The target is a nuclear transport factor 2 family protein from Mycolicibacterium, possibly a single domain of it. The site spans a helical face and the neighbouring strands, and mixes small nonpolar side chains with charged ones. The binder is a 113-residue nanobody, numbered sequentially like the target and not by an antibody scheme. All structures and binding effects here are predictions, not measurements, and may be mistaken.

Target sequence: MHRQAGVPAAQSEIETFVAGWAQFWAAPGDASGVHDLVTDEVILNWPGATEPIRGRDAYAERLGAAVQLIPDLTLSVVDFAHRDGLLMLAWEARGTIGGELRRWPGVDRFRLHGTRSAETTVVFDTGAVAPAAPSPRR

Starting nanobody: QVQLVESGGGLVQPGRSLRLSCAASGYIFSRLVMAWYRQAPGKQRELVASILSEDAPLYADSVKGRFTISRDNGKNTVYLQMNSLKPEDTAVYYCNVLGLDYWGQGTQVTVSS

Predicted starting complex, target first:
Amino acid sequence: MHRQAGVPAAQSEIETFVAGWAQFWAAPGDASGVHDLVTDEVILNWPGATEPIRGRDAYAERLGAAVQLIPDLTLSVVDFAHRDGLLMLAWEARGTIGGELRRWPGVDRFRLHGTRSAETTVVFDTGAVAPAAPSPRR
Amino acid sequence: QVQLVESGGGLVQPGRSLRLSCAASGYIFSRLVMAWYRQAPGKQRELVASILSEDAPLYADSVKGRFTISRDNGKNTVYLQMNSLKPEDTAVYYCNVLGLDYWGQGTQVTVSS
């Protein structure tokens, strides 16, 4: 017989995770607080990357890079749905890029183990956060 | 568009209690993470408490054990029960969806002897 598979997150664990995610992203700081939201061996799939990012520290480093690039970056929950420990969370981000405040939507897919993500897939249009190219005319 | 109206502030003596209310309209209230913030004169606005569900409230360390956030999804209302008020709790209190950058007028709380 196989070892028991991991138990999908209960409704209360989903809600605990969403609340913690929202708290983290309302004031991410240097992003180290994300350690409380993920498992030790978490996998992060970042937009445009061909390889996953593995482990809690590497996850925090990627988010820290985003916050360094956009120091006033925040995200808020717009909506979420979940089934069998899979959470789809729609968000709106905001931050100053190239001197101008921008807002862009995105979705994170999480595979939750308890109140922590074991795998996060981030989806948004990376063109929204690209530095503004010089205008070829005014 | 979410509309949020705070009420319940006032002038009270140290050690007393107040209950703030925030009426919300517009969105699917039950799926929003609601929050109370406060801003004292000359200071940055700070998060006081947040709630998605009554099983998972979060509090700033400075208010733990004294303040209780709650919500009534049937009335689209979030509350902040503030007990054992101190002069340092004096501020304008705002409710919002956690992480949003639009603010209403707030409700003034003044704790003074």

In the starting model, the binder's CDR1 places Arg31 against target Asp79 and Phe80, with a salt bridge to the aspartate, and Val33 against Ala22. In CDR2, Leu52 lies on target Glu15, Val18 and Phe80, Ser53 hydrogen bonds to Glu15, and Leu58 rests on Gln23. In CDR3, Leu98 covers target Ala22, Gln23 and Ala26, Leu100 meets Ser76, and Asp101 lies against Arg94 while pairing with Arg103.

Each round applies one or two swaps to the incumbent, the best design so far, and is judged against it.

## Round 1: L58N and Y102W

Together, L58N in CDR2 and Y102W in CDR3 are expected to leave affinity about where it is. The binder's Leu58 rests on target Gln23, whereas the polar asparagine only grazes it. Position 102 makes no lasting contact with the target as either tyrosine or tryptophan. Unless the two swaps offset each other, the leucine's contact appears to be worth little. The starting design remains the incumbent.

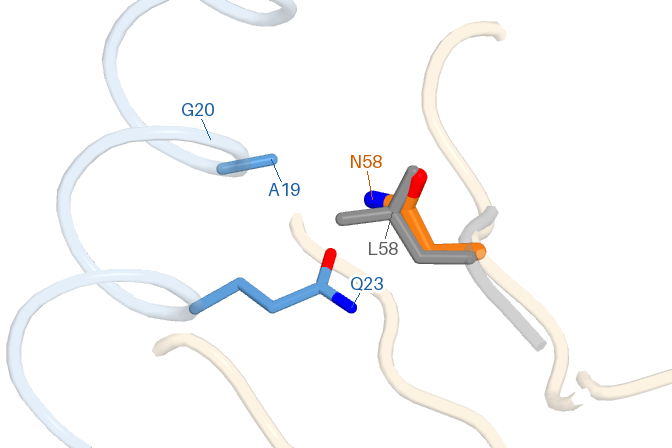
L58N beside target Ala19, Gly20 and Gln23, with the old side chain in gray, the new one in orange and the target's residues in blue. Each close-up shows one of several predicted models, with close polar atoms joined by dashes; the discussion ignores those that don't recur across predictions.

## Round 2: L32R

The CDR1 swap L32R is expected to enhance affinity. The binder's Leu32 only brushes target Val77 and Val78, while arginine settles against Val78. No salt bridge appears, so the gain may come from the long nonpolar stem of arginine lying on the valine. Elsewhere, binder Asp55 now sits near target Glu15, a pairing of negative charges that would not ordinarily help. The Arg32 design becomes the incumbent.

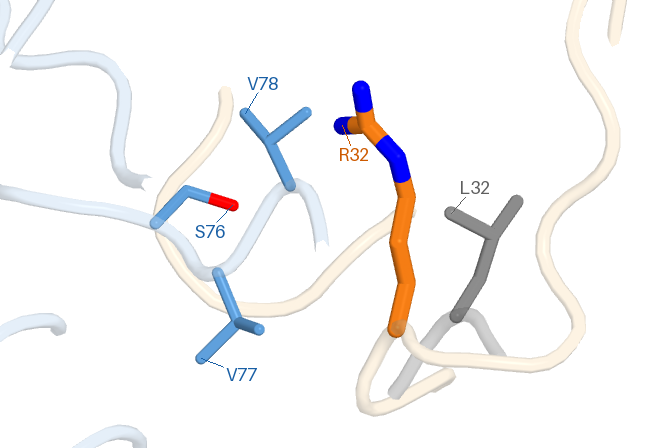
L32R with target Ser76, Val77 and Val78.

## Round 3: V97Y

With V97Y, at the start of CDR3, no real change in affinity is expected. The binder's valine makes only glancing contact with target Ser76, and tyrosine does the same despite its ring and hydroxyl. The extra bulk seems to find nothing new to engage, and Val97 stays.

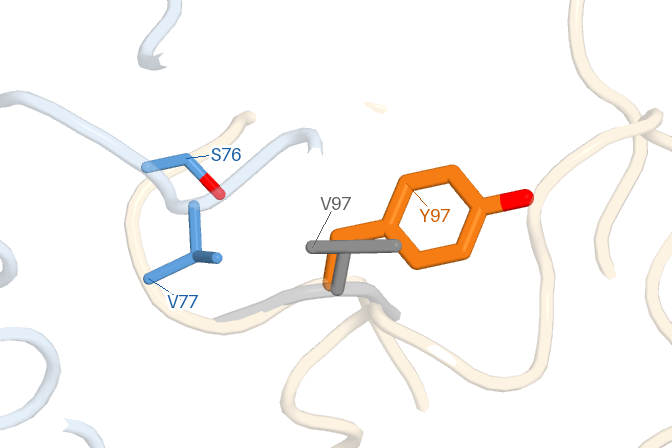
V97Y with target Ser76 and Val77.

## Round 4: L98M

L98M in CDR3 leaves predicted affinity essentially unchanged. In the incumbent, binder Leu98 sits on target Ala22 and Ala26 and makes a backbone hydrogen bond to Ser76. Methionine keeps the alanine contacts and adds Gln23, but the hydrogen bond is no longer seen. A flexible nonpolar chain of similar size apparently covers this shallow patch about as well as leucine does. The incumbent keeps Leu98.

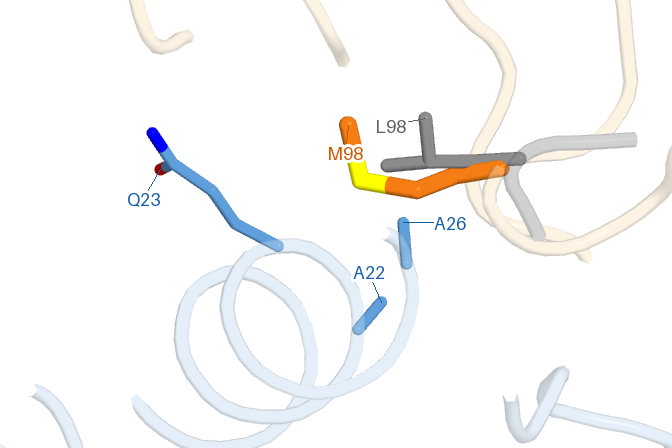
L98M with target Ala22, Gln23 and Ala26.

## Round 5: G99D

G99D, also in CDR3, is expected to reduce affinity sharply. The backbone of binder Gly99 hydrogen bonds to target Thr74, but with aspartate the nanobody has no reliably modelled placement, so there are no new contacts to inspect. Glycine can approach a surface closely and adopt backbone angles that other residues resist. A side chain here plausibly crowds the target or distorts the loop. The swap is dropped.

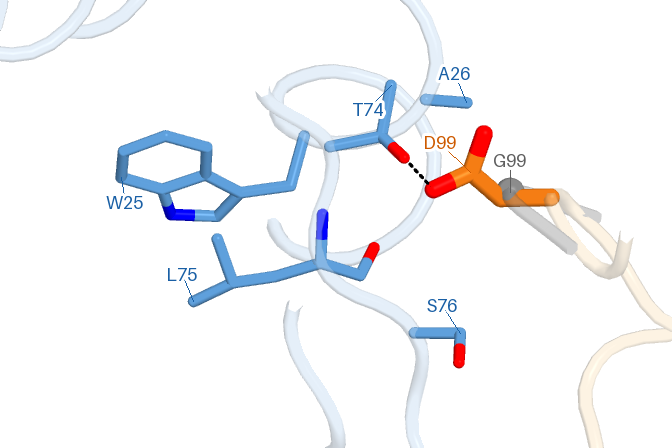
G99D with target Trp25, Ala26, Thr74, Leu75 and Ser76.

## Round 6: Y27E and L98F

Combining Y27E in CDR1 with L98F in CDR3 is expected to reduce affinity by a wide margin. Binder Tyr27 has no persistent target contact, while Leu98 lies on target Ala22 and Ala26 and bonds through its backbone to Ser76. The variant yields no trustworthy complex. A rigid phenyl ring may fit poorly where leucine and methionine both sit, but losing Tyr27 could also disturb CDR1, and this round cannot separate the two. Neither swap is kept.

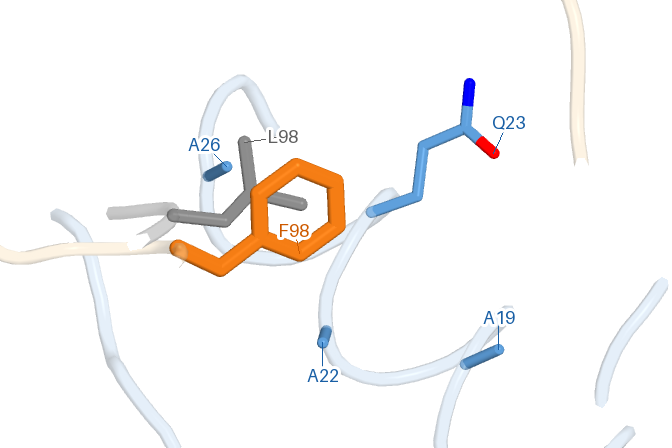
L98F with target Ala19, Ala22, Gln23 and Ala26.

## Round 7: L58R

For L58R in CDR2, the expectation is enhanced affinity. Where the binder's leucine simply leans on target Gln23, arginine hydrogen bonds to it and also lies against Ala19. Its long stem can cover a small helix residue while its tip donates a hydrogen bond. The shorter asparagine of round 1 hardly reaches Gln23, which suggests that polarity helps here only with enough length. Arg58 joins Arg32 in the new incumbent.

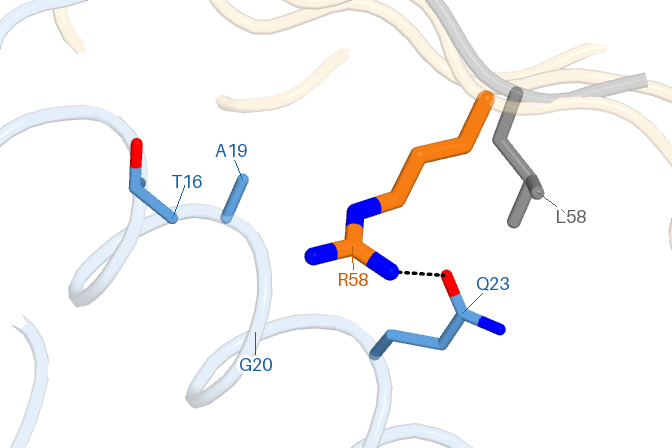
L58R with target Thr16, Ala19, Gly20 and Gln23.

## Round 8: L52I

The CDR2 swap L52I is expected to reduce affinity. Isoleucine meets the same target residues as leucine: Glu15, Val18 and Phe80. The visible loss is elsewhere, as binder Arg31 gives up a hydrogen bond that it makes to the backbone of target Phe80 in the incumbent. Isoleucine branches closer to the main chain, and that shape may shift how the two loops share Phe80. Leu52 is retained.

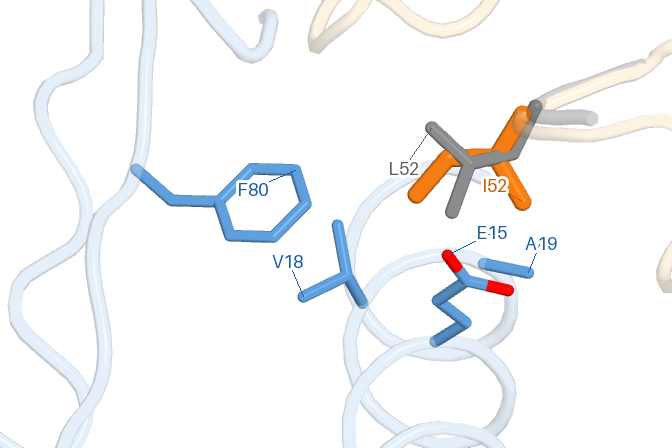
L52I with target Glu15, Val18, Ala19 and Phe80.

## Round 9: R31H and V33I

R31H and V33I, both in CDR1, together bring a large expected reduction in affinity. In the incumbent, Arg31 lies along target Asp79 and Phe80, forming a salt bridge with the former and a hydrogen bond to the backbone of the latter. Binder Val33 sits on target Ala22. The variant cannot be placed with confidence. Histidine is shorter than arginine and mostly neutral, so it would struggle to keep the salt bridge, while isoleucine could crowd Ala22. Either may be responsible, and the incumbent stands.

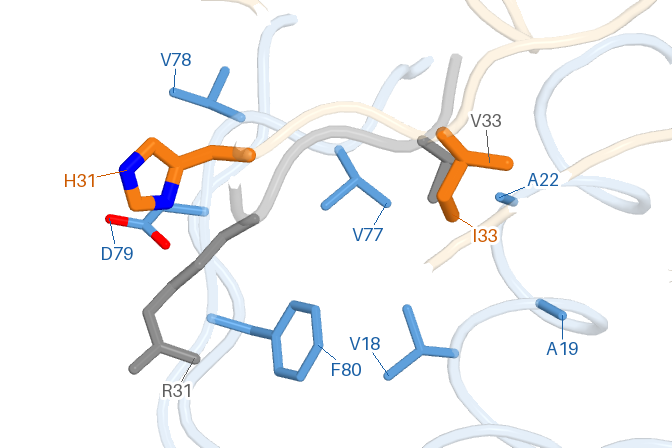
R31H and V33I with target Val18, Ala19, Ala22, Val77, Val78, Asp79 and Phe80.

## Round 10: R31L and L52I

When R31L in CDR1 accompanies L52I in CDR2, affinity is expected to fall steeply. Both original binder residues contact target Phe80, and with both replaced no credible binding arrangement emerges. L52I alone carries a smaller penalty in round 8, so R31L probably adds to the damage. Leucine offers nonpolar surface but can neither pair with target Asp79 nor donate a side-chain hydrogen bond. Both swaps are discarded.

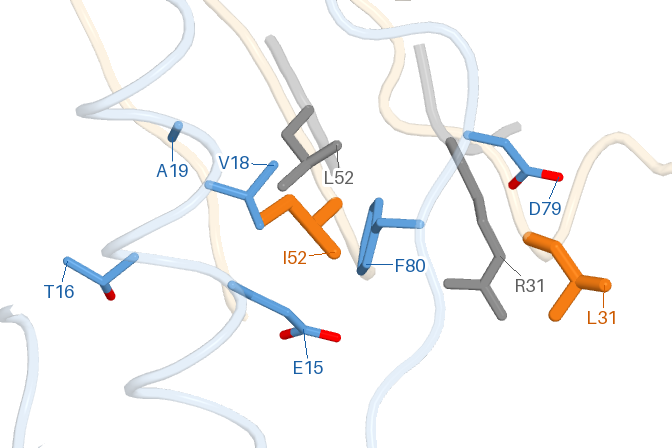
L52I and R31L with target Glu15, Thr16, Val18, Ala19, Asp79 and Phe80.

## Round 11: R31F and G99R

Pairing R31F in CDR1 with G99R in CDR3 is expected to reduce affinity greatly. Phenylalanine removes the charge that binder Arg31 presents to target Asp79, and arginine adds a long side chain where the Gly99 backbone bonds to target Thr74. The modelled complex is too uncertain to show contacts. Since replacing Gly99 alone is very costly in round 5, this result says little about position 31 by itself. The incumbent is unchanged.

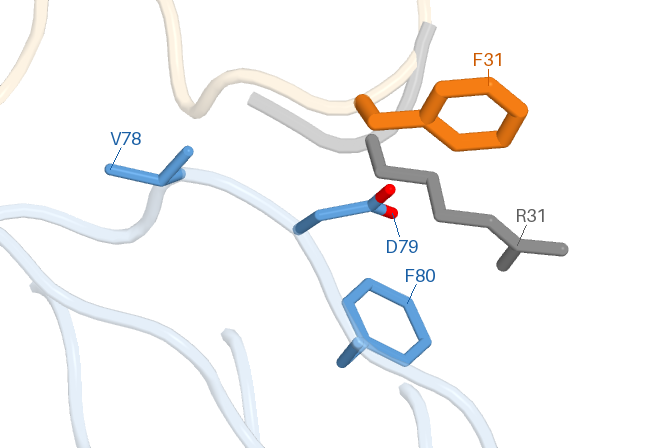
R31F with target Val78, Asp79 and Phe80, shown with the variant laid onto the earlier design's pose.

## Round 12: R32S and L100K

R32S in CDR1 and L100K in CDR3 are jointly expected to enhance affinity. Lysine keeps the leucine's contact with target Ser76 and adds a salt bridge to Glu92, although it also comes near the positive Arg103. Binder Arg32 by now only skims target Val77 and Val78, so there seems little to lose in shrinking it to a serine that brushes Val77. Binder Phe29 also gains contact with Val78. The salt bridge is an appealing explanation, but the CDR1 adjustment could matter too, and neither swap is tested alone. Both enter the incumbent.

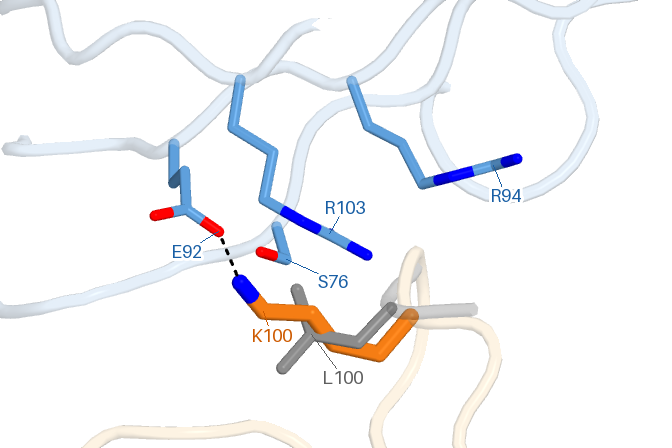
L100K with target Ser76, Glu92, Arg94 and Arg103.

## Round 13: L98I

L98I in CDR3 is expected to cause a severe reduction in affinity. Both side chains lie on target Ala22, Gln23 and Ala26, and the only contact lost is between binder Phe29 and target Val78. The contacts do not account for so large an effect. One possibility is that branching next to the backbone, which leucine and methionine lack, strains the loop beside Gly99. Leu98 stays.

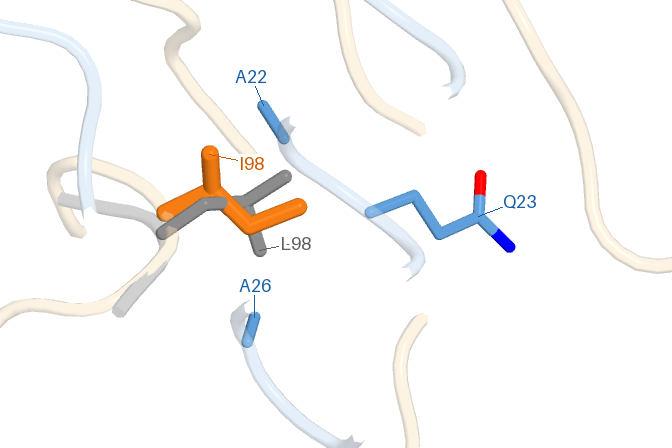
L98I with target Ala22, Gln23 and Ala26.

## Round 14: F29A

After F29A in CDR1, expected affinity is much the same. Alanine still contacts target Val78, so the binder's aromatic ring appears unnecessary there. This also cautions against crediting the ring for the gain in round 12, or blaming it for the loss in round 13. The incumbent keeps Phe29.

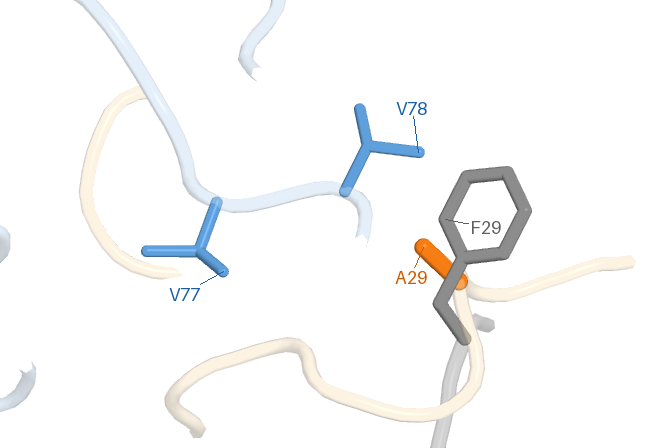
F29A with target Val77 and Val78.

## Round 15: L52S and G99N

Making L52S in CDR2 along with G99N in CDR3 is expected to reduce affinity heavily. Serine is small and polar, a poor substitute for the leucine covering target Glu15, Val18 and Phe80. Asparagine adds a side chain where binder Gly99 approaches target Thr74. No dependable placement results, and earlier rounds show both positions to be sensitive, so the blame cannot be divided. Neither swap is adopted.

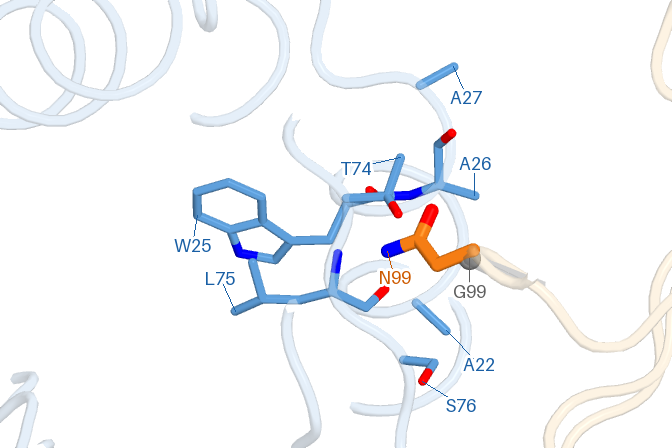
G99N with target Ala22, Trp25, Ala26, Ala27, Thr74, Leu75 and Ser76, shown with the variant laid onto the earlier design's pose.

## The resulting design

The best design overall comes from round 12 and differs from the start by L32S, L58R and L100K. It is expected to bind far better than the starting nanobody, though its modelled interface is only moderately certain.

Final nanobody: QVQLVESGGGLVQPGRSLRLSCAASGYIFSRSVMAWYRQAPGKQRELVASILSEDAPRYADSVKGRFTISRDNGKNTVYLQMNSLKPEDTAVYYCNVLGKDYWGQGTQVTVSS

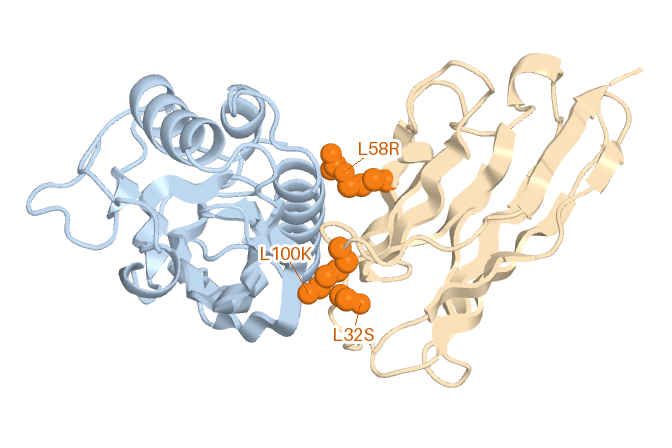
The whole final complex, with the target in pale blue, the binder in pale orange and the side chains that differ from the start as orange spheres.

## What this target wants

On the target's helical face, the predictions favor closely fitted nonpolar side chains: binder Leu52 on Val18 and Phe80, and leucine or methionine at 98 over Ala22 and Ala26. Binder Val33 also covers Ala22, though it is never varied alone. At 58 they favor a long hydrogen-bond donor, with arginine spanning target Ala19 and Gly20 and bonding to Gln23.

Along the strands, they favor glycine at binder position 99, whose backbone bonds to target Thr74, and complementary charges. Binder Arg31 pairs with Asp79, Lys100 with Glu92, and Asp101 with Arg94 and Arg103. The support for Arg31 and Lys100 comes from combined swaps, and Asp101 is untested. Binder positions 29, 97 and 102 appear more tolerant, and the best design needs only a serine at 32.

The predictions argue against adding a side chain at 99, removing the positive charge at 31, or treating isoleucine as interchangeable with leucine at 52 or 98, even when it touches the same target residues.